# Substitutions in an antibody Fv against a Leisingera cupin protein

The target is an (S)-ureidoglycine aminohydrolase cupin domain-containing protein from Leisingera.

Target sequence: MTDSRLAEGPHFTRRAADAEIRAQLSNWEIWECKEPDFSYTYDQSVTLHVNQGAATLAFSDGSSVDLLQGDVLTIRKGISADWTIPDGIQNSYELHND

Starting Fv, numbered sequentially along each chain: VH: EVQLVESGGGLVQPGGSLRLSCAASGFTFDDYYMNWVRQAPGKGLEWVSYILLSGITTYYADSVKGRFTISRDNAKNSLYLQMNSLRAEDTAVYYCARQPAGGPFSRWFDHWGQGTLVTVSS VL: DIQLTQSPSSLSASVGDRVTITCQASQDSGSKLNWYQQKPGKAPKLLIYDTNKLHTGVPSRFSGSGSGTDFTFTISSLQPEDIATYYCQQYQYGGPFTFGGGTKVEIK

In silico complex, binder last:
Amino acid sequence: MTDSRLAEGPHFTRRAADAEIRAQLSNWEIWECKEPDFSYTYDQSVTLHVNQGAATLAFSDGSSVDLLQGDVLTIRKGISADWTIPDGIQNSYELHND
Amino acid sequence: EVQLVESGGGLVQPGGSLRLSCAASGFTFDDYYMNWVRQAPGKGLEWVSYILLSGITTYYADSVKGRFTISRDNAKNSLYLQMNSLRAEDTAVYYCARQPAGGPFSRWFDHWGQGTLVTVSS
Amino acid sequence: DIQLTQSPSSLSASVGDRVTITCQASQDSGSKLNWYQQKPGKAPKLLIYDTNKLHTGVPSRFSGSGSGTDFTFTISSLQPEDIATYYCQQYQYGGPFTFGGGTKVEIK
């Protein structure tokens, strides 16, 4: 089945949540943010699921990705992102041991 | 000016209960995570609990799980700690502390109240 | 859980001295480290966040550095108002916030 939310970049993969991810969300830490924009440098890879809200990430390599509710984003370490959050976001996330 | 004012501390017997409050002003309260951190007399700092922006998601130190309940009322700019089944080792000054919610790893307490003393003694 | 070991537990120095405090994490969680000042009878106050960033209004004589498990806090020229206990603090994913045991700084 084709994933209409799949997008790839050098340091990210966005995909639609599958049943396996949704089953794990209760074990993941929740993060909430109402700050309209911020920058962050990823020294550790992260996988996040958008529980509510939306965002756009602009990466330091010139690539970008949008996030909608139900998206799963893996950000691989070694990149910075400028987040834009128009109306708050809540994510469940898991850090990679890398 | 950011202000956090704790209240509700006092003397209580083991097994008793207290409810702490923290009144916030000078900032948009519901844009911040809120924390309780305690300090036993003559000892270091120990994190107790925090609560996310909406008040639905909460986290607790193992030493207080099942006995303490953190809550917030964003309409009243207030943070609470309901403490039940109190023990002697819960004796401490309890601080209310503000945590920025920008970025997934904003993990510091940028403003603290002056604290309220809880004494648990027979 | 991460444990933070501060060294030394106390020190005495003269006004104008360089003071160095270390904080060692029991494991590298990838997390940054924060530093707080607590003066006698007062609440803690944030000085340094994200290992090396000065909080707003903090004098430039305070600094932080480090990575992995080894972190350092420095006062470049100790002032009389710097008498306090200093705490390091870190967060581990899924775990508690953890504070070091504190370093008490006094003037000779």
């Amino acid at each position: 089945m084709t994933d209409s939310r799949l997008a790839e970049g050098p340091h990210f993969t966005r995909r639609a949540a599958d049943a396996e991810i949704r089953a794990q969300l209760s074990n993941w830490e929740i993060w909430e943010c109402k700050e309209p924009d911020f920058s962050y440098t990823y020294d550790q890879s992260v996988t996040l699921h958008v529980n509510q809200g939306a965002a756009t990430l602009a990466f330091s390599d010139g690539s970008s990705v949008d996030l909608l509710q139900g998206d799963v984003l893996t950000i691989r370490k070694g990149i910075s992102a400028d987040w834009t959050i128009p109306d708050g976001i809540q994510n469940s996330y898991e850090l990679h041991n890398d | 000016e950011v202000q956090l004012v704790e209240s509700g501390g006092g003397l209580v017997q083991p097994g008793g209960s207290l409810r702490l409050s923290c009144a916030a002003s000078g900032f948009t309260f519901d844009d911040y995570y809120m924390n309780w951190v305690r300090q036993a007399p003559g000892k270091g700092l120990e994190w107790v609990s925090y609560i996310l922006l909406s008040g639905i998601t909460t986290y607790y130190a193992d030493s207080v799980k099942g006995r303490f309940t953190i809550s917030r009322d964003n309409a009243k700019n207030s943070l609470y700690l309901q403490m039940n089944s109190l023990r002697a080792e819960d004796t401490a000054v309890y601080y209310c502390a503000r945590q920025p919610a920008g970025g997934p790893f904003s993990r510091w307490f940028d403003h603290w109240g002056q604290g309220t003393l809880v004494t648990v003694s027979s | 859980d991460i444990q933070l070991t501060q060294s030394p537990s106390s020190l005495s120095a003269s006004v104008g001295d360089r003071v160095t405090i270390t904080c060692q994490a029991s494991q590298d969680s990838g997390s940054k480290l924060n530093w707080y000042q607590q003066k006698p009878g007062k609440a803690p106050k944030l000085l340094i966040y994200d290992t090396n960033k000065l909080h707003t209004g903090v004098p430039s004589r305070f600094s932080g550095s480090g990575s992995g498990t080894d972190f350092t806090f420095t006062i470049s020229s100790l002032q009389p108002e710097d008498i306090a206990t200093y705490y390091c603090q870190q967060y581990q994913y899924g775990g508690p916030f953890t504070f070091g045991g504190g370093t008490k700084v006094e003037i000779k």

The structures and binding effects described here, however plausible, are computed predictions rather than measurements.

## Arginine in place of heavy Ser54

The first step puts arginine in place of heavy Ser54, a CDR-H2 residue whose backbone hydrogen-bonds to target Glu32. The predicted effect on binding is strongly unfavorable, and the parent sequence is kept. The variant cannot be placed reliably on the target. Although arginine complements glutamate in charge, its length may crowd this close approach.

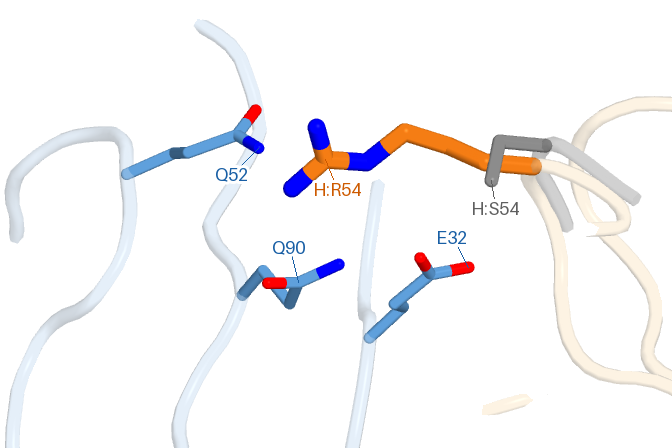
Arginine in place of heavy Ser54, overlaid on the earlier pose near target Glu32, Gln52 and Gln90, with the old side chain gray, the new one orange and target residues blue. Only one of the repeated predictions is pictured each time, with dashes for its possible hydrogen bonds; the description keeps to bonds found in a majority of the models.

## Asparagine in place of light Tyr91

Light Tyr91, in CDR-L3, rests against target Glu29 and hydrogen-bonds to it. Introduced into the binder, asparagine in its place lowers the predicted affinity, so tyrosine stays. Asn91 makes no lasting contact, and nearby light Tyr93 loses its hold on target Glu29 and its hydrogen bond to the backbone of target Tyr93. Asparagine is probably too short to reach the glutamate.

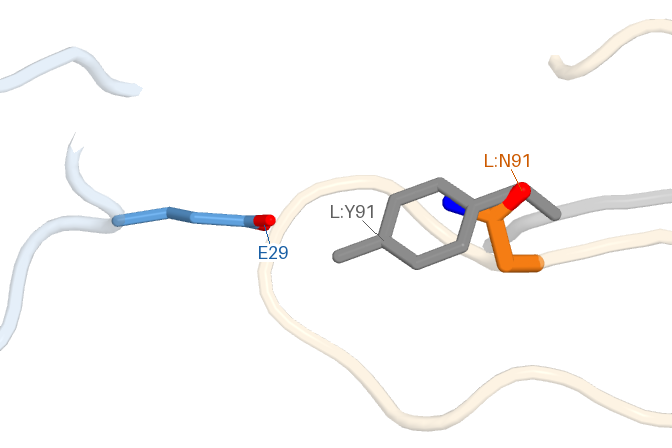
Asparagine in place of light Tyr91, beside target Glu29.

## Heavy Phe52, heavy Lys102 and light Asp94

This step evaluates phenylalanine in place of heavy Leu52, lysine in place of heavy Gly102 and aspartate in place of light Gly94. Leu52 lies against target Ile30 and Glu32, Gly102 in CDR-H3 grazes target Cys33 and Glu35, and the Gly94 backbone hydrogen-bonds to target Glu29.

The result is a far looser predicted binder than the parent sequence and is dropped. No dependable complex emerges. Crowding at heavy 52 or repulsion between Asp94 and the glutamate could contribute, but the causes cannot be separated.

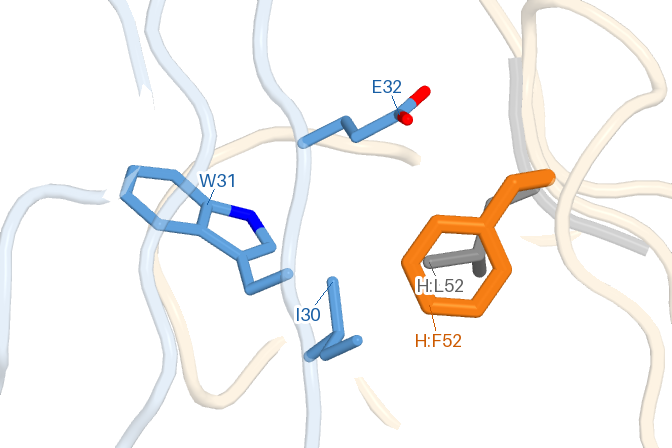
Phenylalanine in place of heavy Leu52, with target Ile30, Trp31 and Glu32.

## Heavy Ile53, light Tyr32 and light Phe93

Here isoleucine goes in place of heavy Leu53, tyrosine in place of light Lys32 and phenylalanine in place of light Tyr93. Leu53 covers target Glu32, Cys33 and Lys34, with a backbone hydrogen bond to Glu32. Lys32 forms a salt bridge with target Asp43. Light Tyr93 nestles among target Glu29, Tyr93, Glu94 and Leu95, hydrogen-bonding to the backbones of Glu29 and Tyr93.

The predicted effect is roughly neutral, and the parent sequence stands. Ile53 keeps leucine's contacts, but Tyr32 only brushes target Tyr40 and Gln44, and Phe93 retains just its packing against Glu29. Heavy Thr57 and Tyr59 also release target Ile30. The contacts do not explain why these losses cost so little.

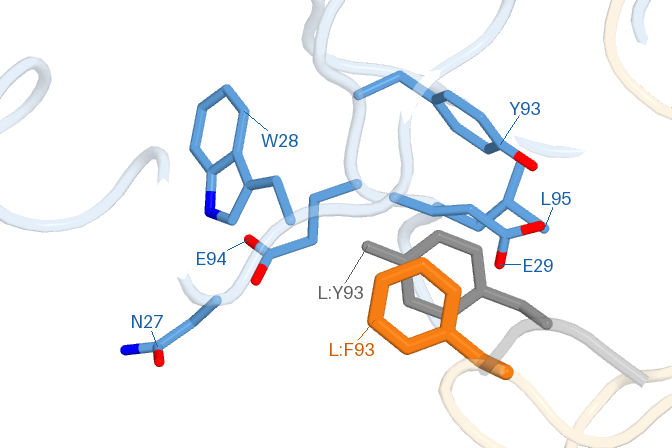
Phenylalanine in place of light Tyr93, with target Glu29, Tyr93, Glu94 and Leu95.

## Phenylalanine in place of heavy Tyr33

Heavy Tyr33, in CDR-H1, leans on target Glu32 and hydrogen-bonds to its backbone. With phenylalanine in its place, predicted affinity is severely compromised, and the substitution is discarded. The model finds no convincing binding mode. Since only a hydroxyl is removed, its hydrogen bond is likely an important anchor.

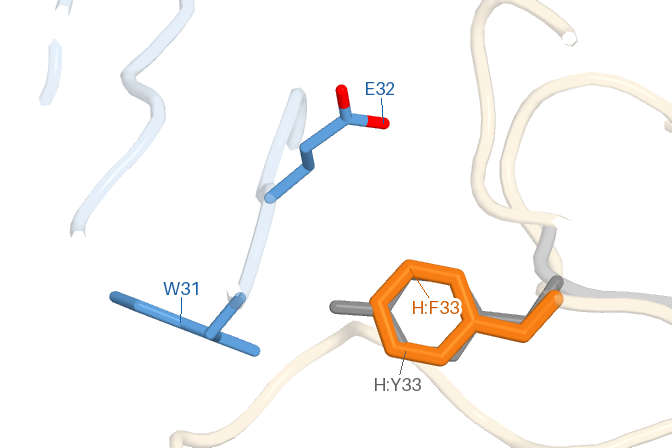
Phenylalanine in place of heavy Tyr33, near target Trp31 and Glu32.

## Alanine in place of heavy Gly102

Heavy Gly102 only skims target Cys33 and Glu35. Alanine in its place is evaluated next, and the resulting binder is predicted to be much tighter, becoming the parent sequence. The added methyl group meets target Phe38. It plausibly fills a gap and also restricts the loop's flexibility, lowering the cost of binding.

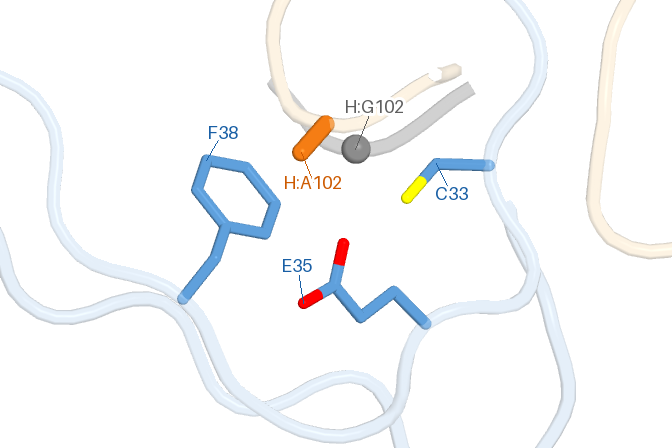
Alanine in place of heavy Gly102, with target Cys33, Glu35 and Phe38.

## Heavy Asn52, heavy Ser53 and light Arg95

This step combines asparagine in place of heavy Leu52, serine in place of heavy Leu53 and arginine in place of light Gly95. The leucines together cover target Ile30 and Glu32 through Lys34, while Gly95 sits at the fringe of target Glu29.

The computed effect is highly unfavorable, and none is carried forward. The variant's placement is uncertain. Small polar residues probably strip CDR-H2 of useful nonpolar surface, though the arginine may share responsibility.

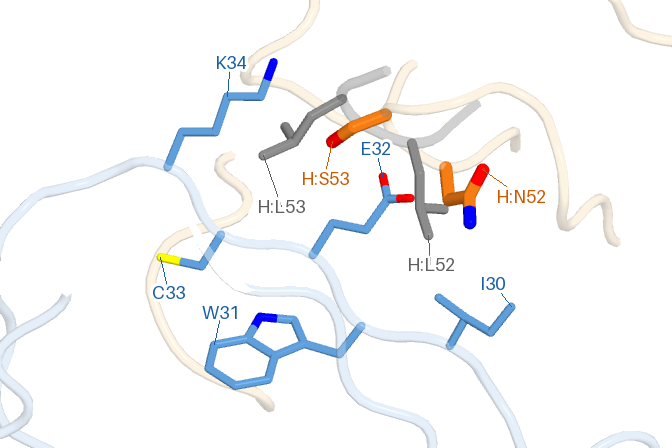
Asparagine and serine in place of heavy Leu52 and Leu53, along target Ile30 to Lys34.

## Asparagine in place of light Tyr93

Light Tyr93 hydrogen-bonds to the target backbone and spans target Glu29, Tyr93, Glu94 and Leu95. Asparagine in its place gives a sharply reduced predicted affinity, so the parent sequence is unchanged. Asn93 manages only a glancing contact with Leu95. Because phenylalanine was tolerated alongside other substitutions, the large ring may matter more than the hydroxyl.

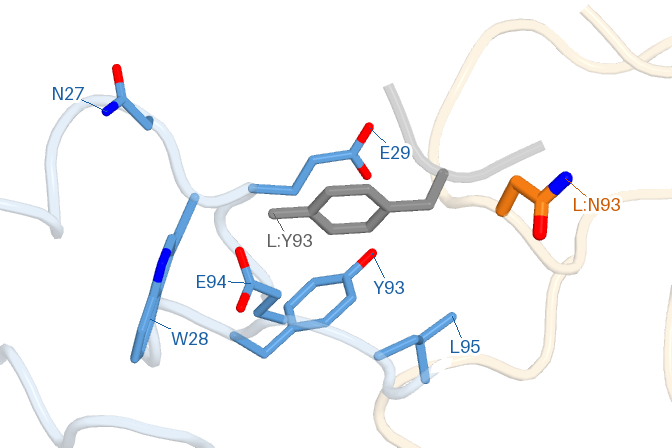
Asparagine in place of light Tyr93, with target Glu29, Tyr93, Glu94 and Leu95.

## Heavy Tyr102, Glu103 and Tyr105

Under evaluation in heavy CDR-H3 are tyrosine in place of Ala102, glutamate in place of Gly103 and tyrosine in place of Phe105. Ala102 touches target Phe38, the Gly103 backbone hydrogen-bonds to target Trp31, and Phe105 sits against target Tyr40, Tyr42 and Leu95.

The variant is a looser predicted binder and is set aside. Tyr102 adds contact with target Glu35, and Tyr105 with target Val46 and Tyr93. Glu103 meets Tyr40 but gives up the Trp31 bond. Heavy Ala101 and Pro104 gain backbone hydrogen bonds, while light Tyr91 loses packing against target Glu29. Placing a charge and a hydroxyl among nonpolar residues may cost more than the added contacts return.

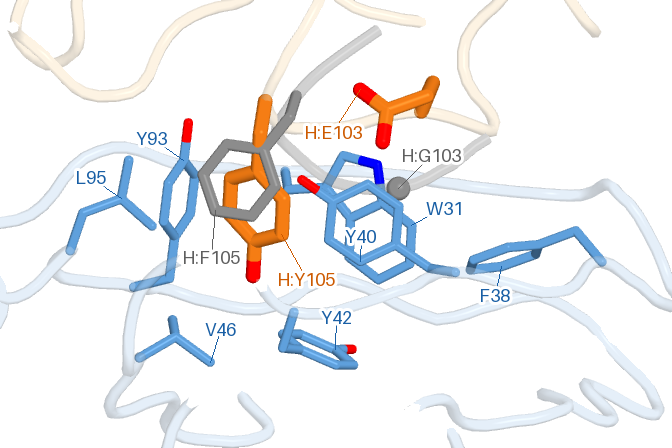
Glutamate and tyrosine in place of heavy Gly103 and Phe105, with target Trp31, Tyr40, Tyr42 and Leu95.

## Asparagine in place of light Gly30

Light Gly30, in CDR-L1, makes only faint contact with target Gln44. Asparagine in its place is predicted to favor binding and joins the parent sequence. Asn30 lies against Gln44 and hydrogen-bonds to both it and the backbone of target Asp43. An amide suits this polar loop, apparently outweighing the lost contact between heavy Phe105 and target Tyr42.

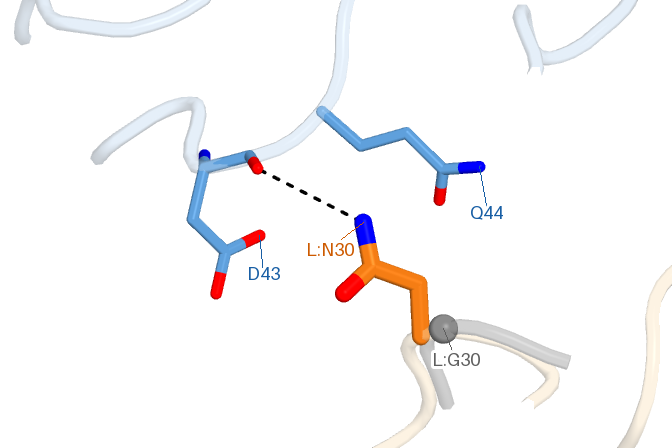
Asparagine in place of light Gly30, with target Asp43 and Gln44.

## Heavy Asp52, Val104 and Trp105

The heavy chain now receives aspartate in place of Leu52, valine in place of Pro104 and tryptophan in place of Phe105. On the target, Leu52 contacts Ile30 and Glu32, Pro104 contacts Trp31, Phe38 and Tyr40, and Phe105 contacts Tyr40, Tyr93 and Leu95.

Together they give a greatly weakened predicted affinity and are not kept. The complex cannot be modelled with confidence. Repulsion from Glu32, loss of proline's rigidity and tryptophan's bulk are all possible causes.

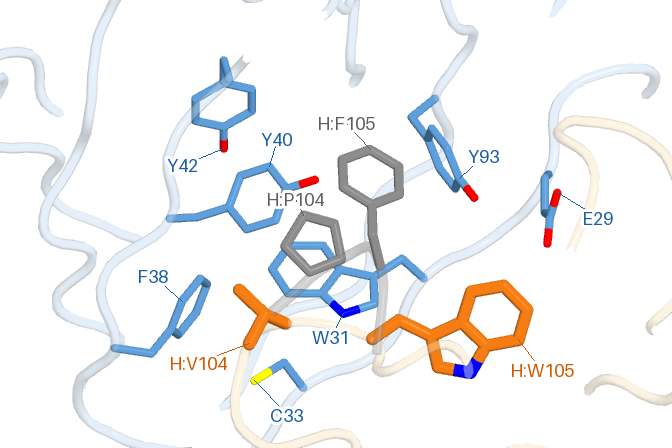
Valine and tryptophan in place of heavy Pro104 and Phe105, overlaid on the earlier pose near target Trp31, Phe38, Tyr40 and Tyr93.

## Serine in place of heavy Ala101

Heavy Ala101 lightly brushes target Trp31, Glu32 and Cys33. With serine in its place, the binder is predicted to be about as tight as the parent sequence, which is retained. Ser101 hydrogen-bonds to Trp31 through its backbone, so the new hydroxyl seems to add little.

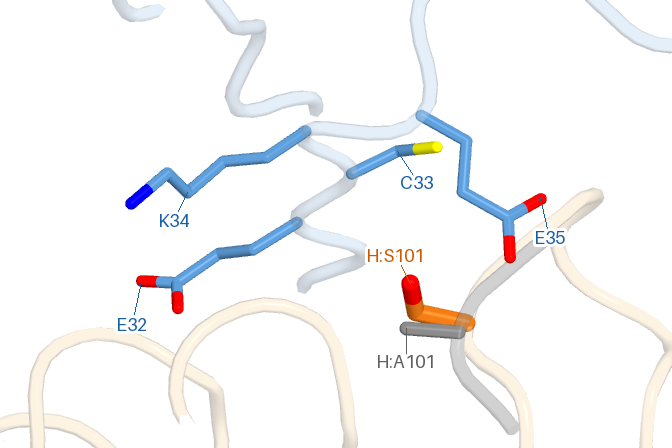
Serine in place of heavy Ala101, beside target Glu32 to Glu35.

## Leucine in place of light Gly94

The backbone of light Gly94 hydrogen-bonds to target Glu29. Leucine in its place is essentially neutral for predicted binding and is not adopted. Leu94 keeps the bond and adds packing against Glu29, and light Tyr93 reaches target Trp28. Heavy Tyr50 loses its hydrogen bond to Glu29, however, so gains and losses may cancel.

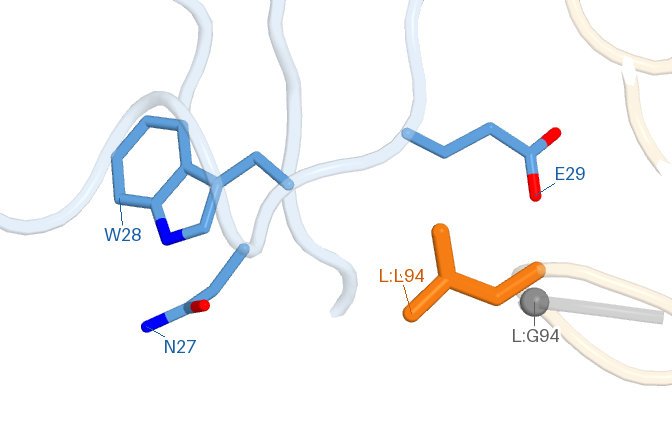
Leucine in place of light Gly94, with target Asn27, Trp28 and Glu29.

## Tyrosine in place of heavy Leu52

Heavy Leu52 fits against target Ile30 and Glu32. Introduced alone, tyrosine in its place causes a steep fall in predicted affinity, and leucine remains. No credible pose is found. Every variant altered here, whether aromatic, polar or acidic, has fared badly, suggesting a need for leucine's size and nonpolar character, although only tyrosine is tested in isolation.

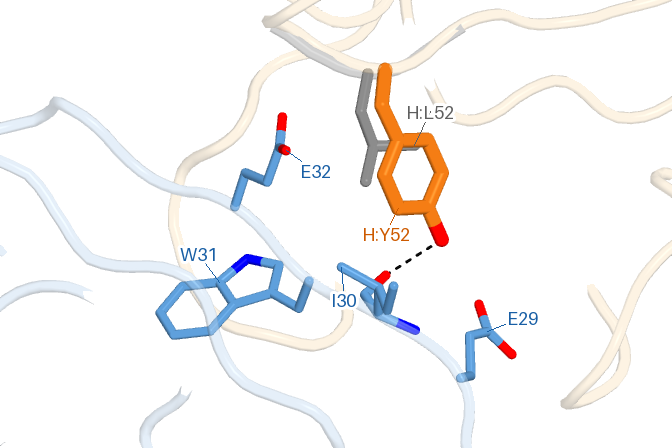
Tyrosine in place of heavy Leu52, along target Glu29 to Glu32.

## Heavy Phe102, light Lys52 and light Lys91

This step evaluates phenylalanine in place of heavy Ala102, lysine in place of light Asn52 and lysine in place of light Tyr91. Ala102 now rests on target Glu35, Asn52 in CDR-L2 has no persistent target contact, and Tyr91 touches and hydrogen-bonds to target Glu29.

The result is a tighter predicted binder and becomes the parent sequence. Phe102 stays against Glu35, Lys52 still lacks a stable partner, and Lys91 forms a salt bridge with Glu29, which loses its bond to heavy Tyr50. Lysine has the reach that asparagine lacked, and positive charge should suit this acidic surface, but no single substitution can be credited.

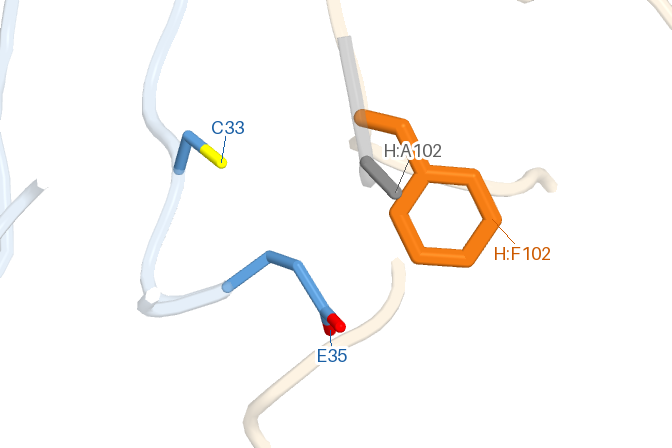
Phenylalanine in place of heavy Ala102, with target Cys33 and Glu35.

## Heavy Ser105, light Asp30 and light Glu91

Next come serine in place of heavy Phe105, aspartate in place of light Asn30 and glutamate in place of light Lys91. Phe105 lies against target Tyr40, Tyr42 and Leu95, Asn30 hydrogen-bonds to target Gln44, and Lys91 pairs with target Glu29.

The predicted effect is very unfavorable, leaving the parent sequence intact. The variant has no well-defined position on the target. It probably suffers from both losing an aromatic anchor and placing acids near target Glu29 and Asp43.

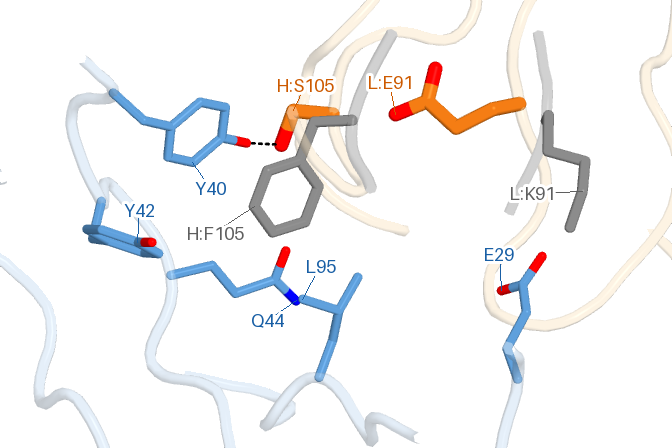
Serine in place of heavy Phe105 and glutamate in place of light Lys91, with target Glu29, Tyr40, Tyr42 and Leu95.

## Light His91, His93 and Ser94

Light CDR-L3 receives histidine in place of Lys91, histidine in place of Tyr93 and serine in place of Gly94. All the original residues engage target Glu29, and light Tyr93 also reaches target Tyr93, Glu94 and Leu95.

Predicted affinity is heavily compromised, and the substitutions are dropped. His91 offers a hydrogen bond instead of the salt bridge, His93 only grazes Glu29, Glu94 and Leu95, and Ser94 preserves the backbone bond. The shorter reach at 93 and diminished charge at 91 are the likeliest causes.

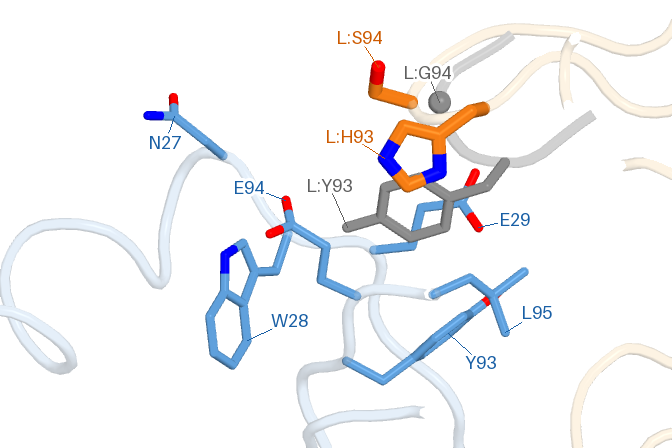
Histidine and serine in place of light Tyr93 and Gly94, with target Glu29, Tyr93, Glu94 and Leu95.

## The resulting design and what the target favors

Best sequence overall: VH: EVQLVESGGGLVQPGGSLRLSCAASGFTFDDYYMNWVRQAPGKGLEWVSYILLSGITTYYADSVKGRFTISRDNAKNSLYLQMNSLRAEDTAVYYCARQPAFGPFSRWFDHWGQGTLVTVSS VL: DIQLTQSPSSLSASVGDRVTITCQASQDSNSKLNWYQQKPGKAPKLLIYDTKKLHTGVPSRFSGSGSGTDFTFTISSLQPEDIATYYCQQKQYGGPFTFGGGTKVEIK

This design carries phenylalanine in place of heavy Gly102, reached by way of alanine, with asparagine in place of light Gly30 and lysine in place of both light Asn52 and Tyr91. It is predicted to bind far better than the starting Fv, through a confidently modelled interface.

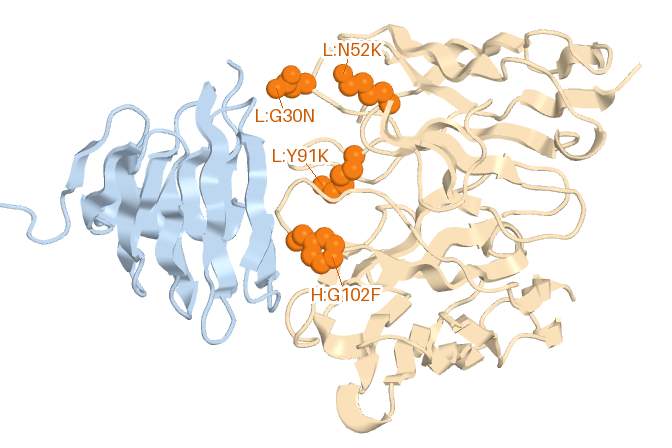
The final complex, with the target pale blue, the binder pale orange and side chains that differ from the start as orange spheres.

Along the target strand from Ile30 to Cys33, the predictions favor heavy Tyr33 with its hydroxyl, leucine at heavy 52, an aliphatic residue at heavy 53 and a small serine at heavy 54. Against the target's aromatic patch, they favor heavy Pro104 and Phe105, together with a nonpolar side chain at heavy 102.

On the light chain, they favor a hydrogen-bonding amide at 30 for target Gln44, a large aromatic ring at 93, and a long side chain at 91 that can bond to target Glu29, with lysine in the best design. Heavy 101 and light 94, which bond through their backbones, allow some variation.

The predictions argue against extra bulk at heavy 52 and 54 and against shortening light 91 or 93. Less certainly, since these were tried only in combination, they disfavor small polar residues in place of nonpolar anchors and new acids facing this already acidic surface.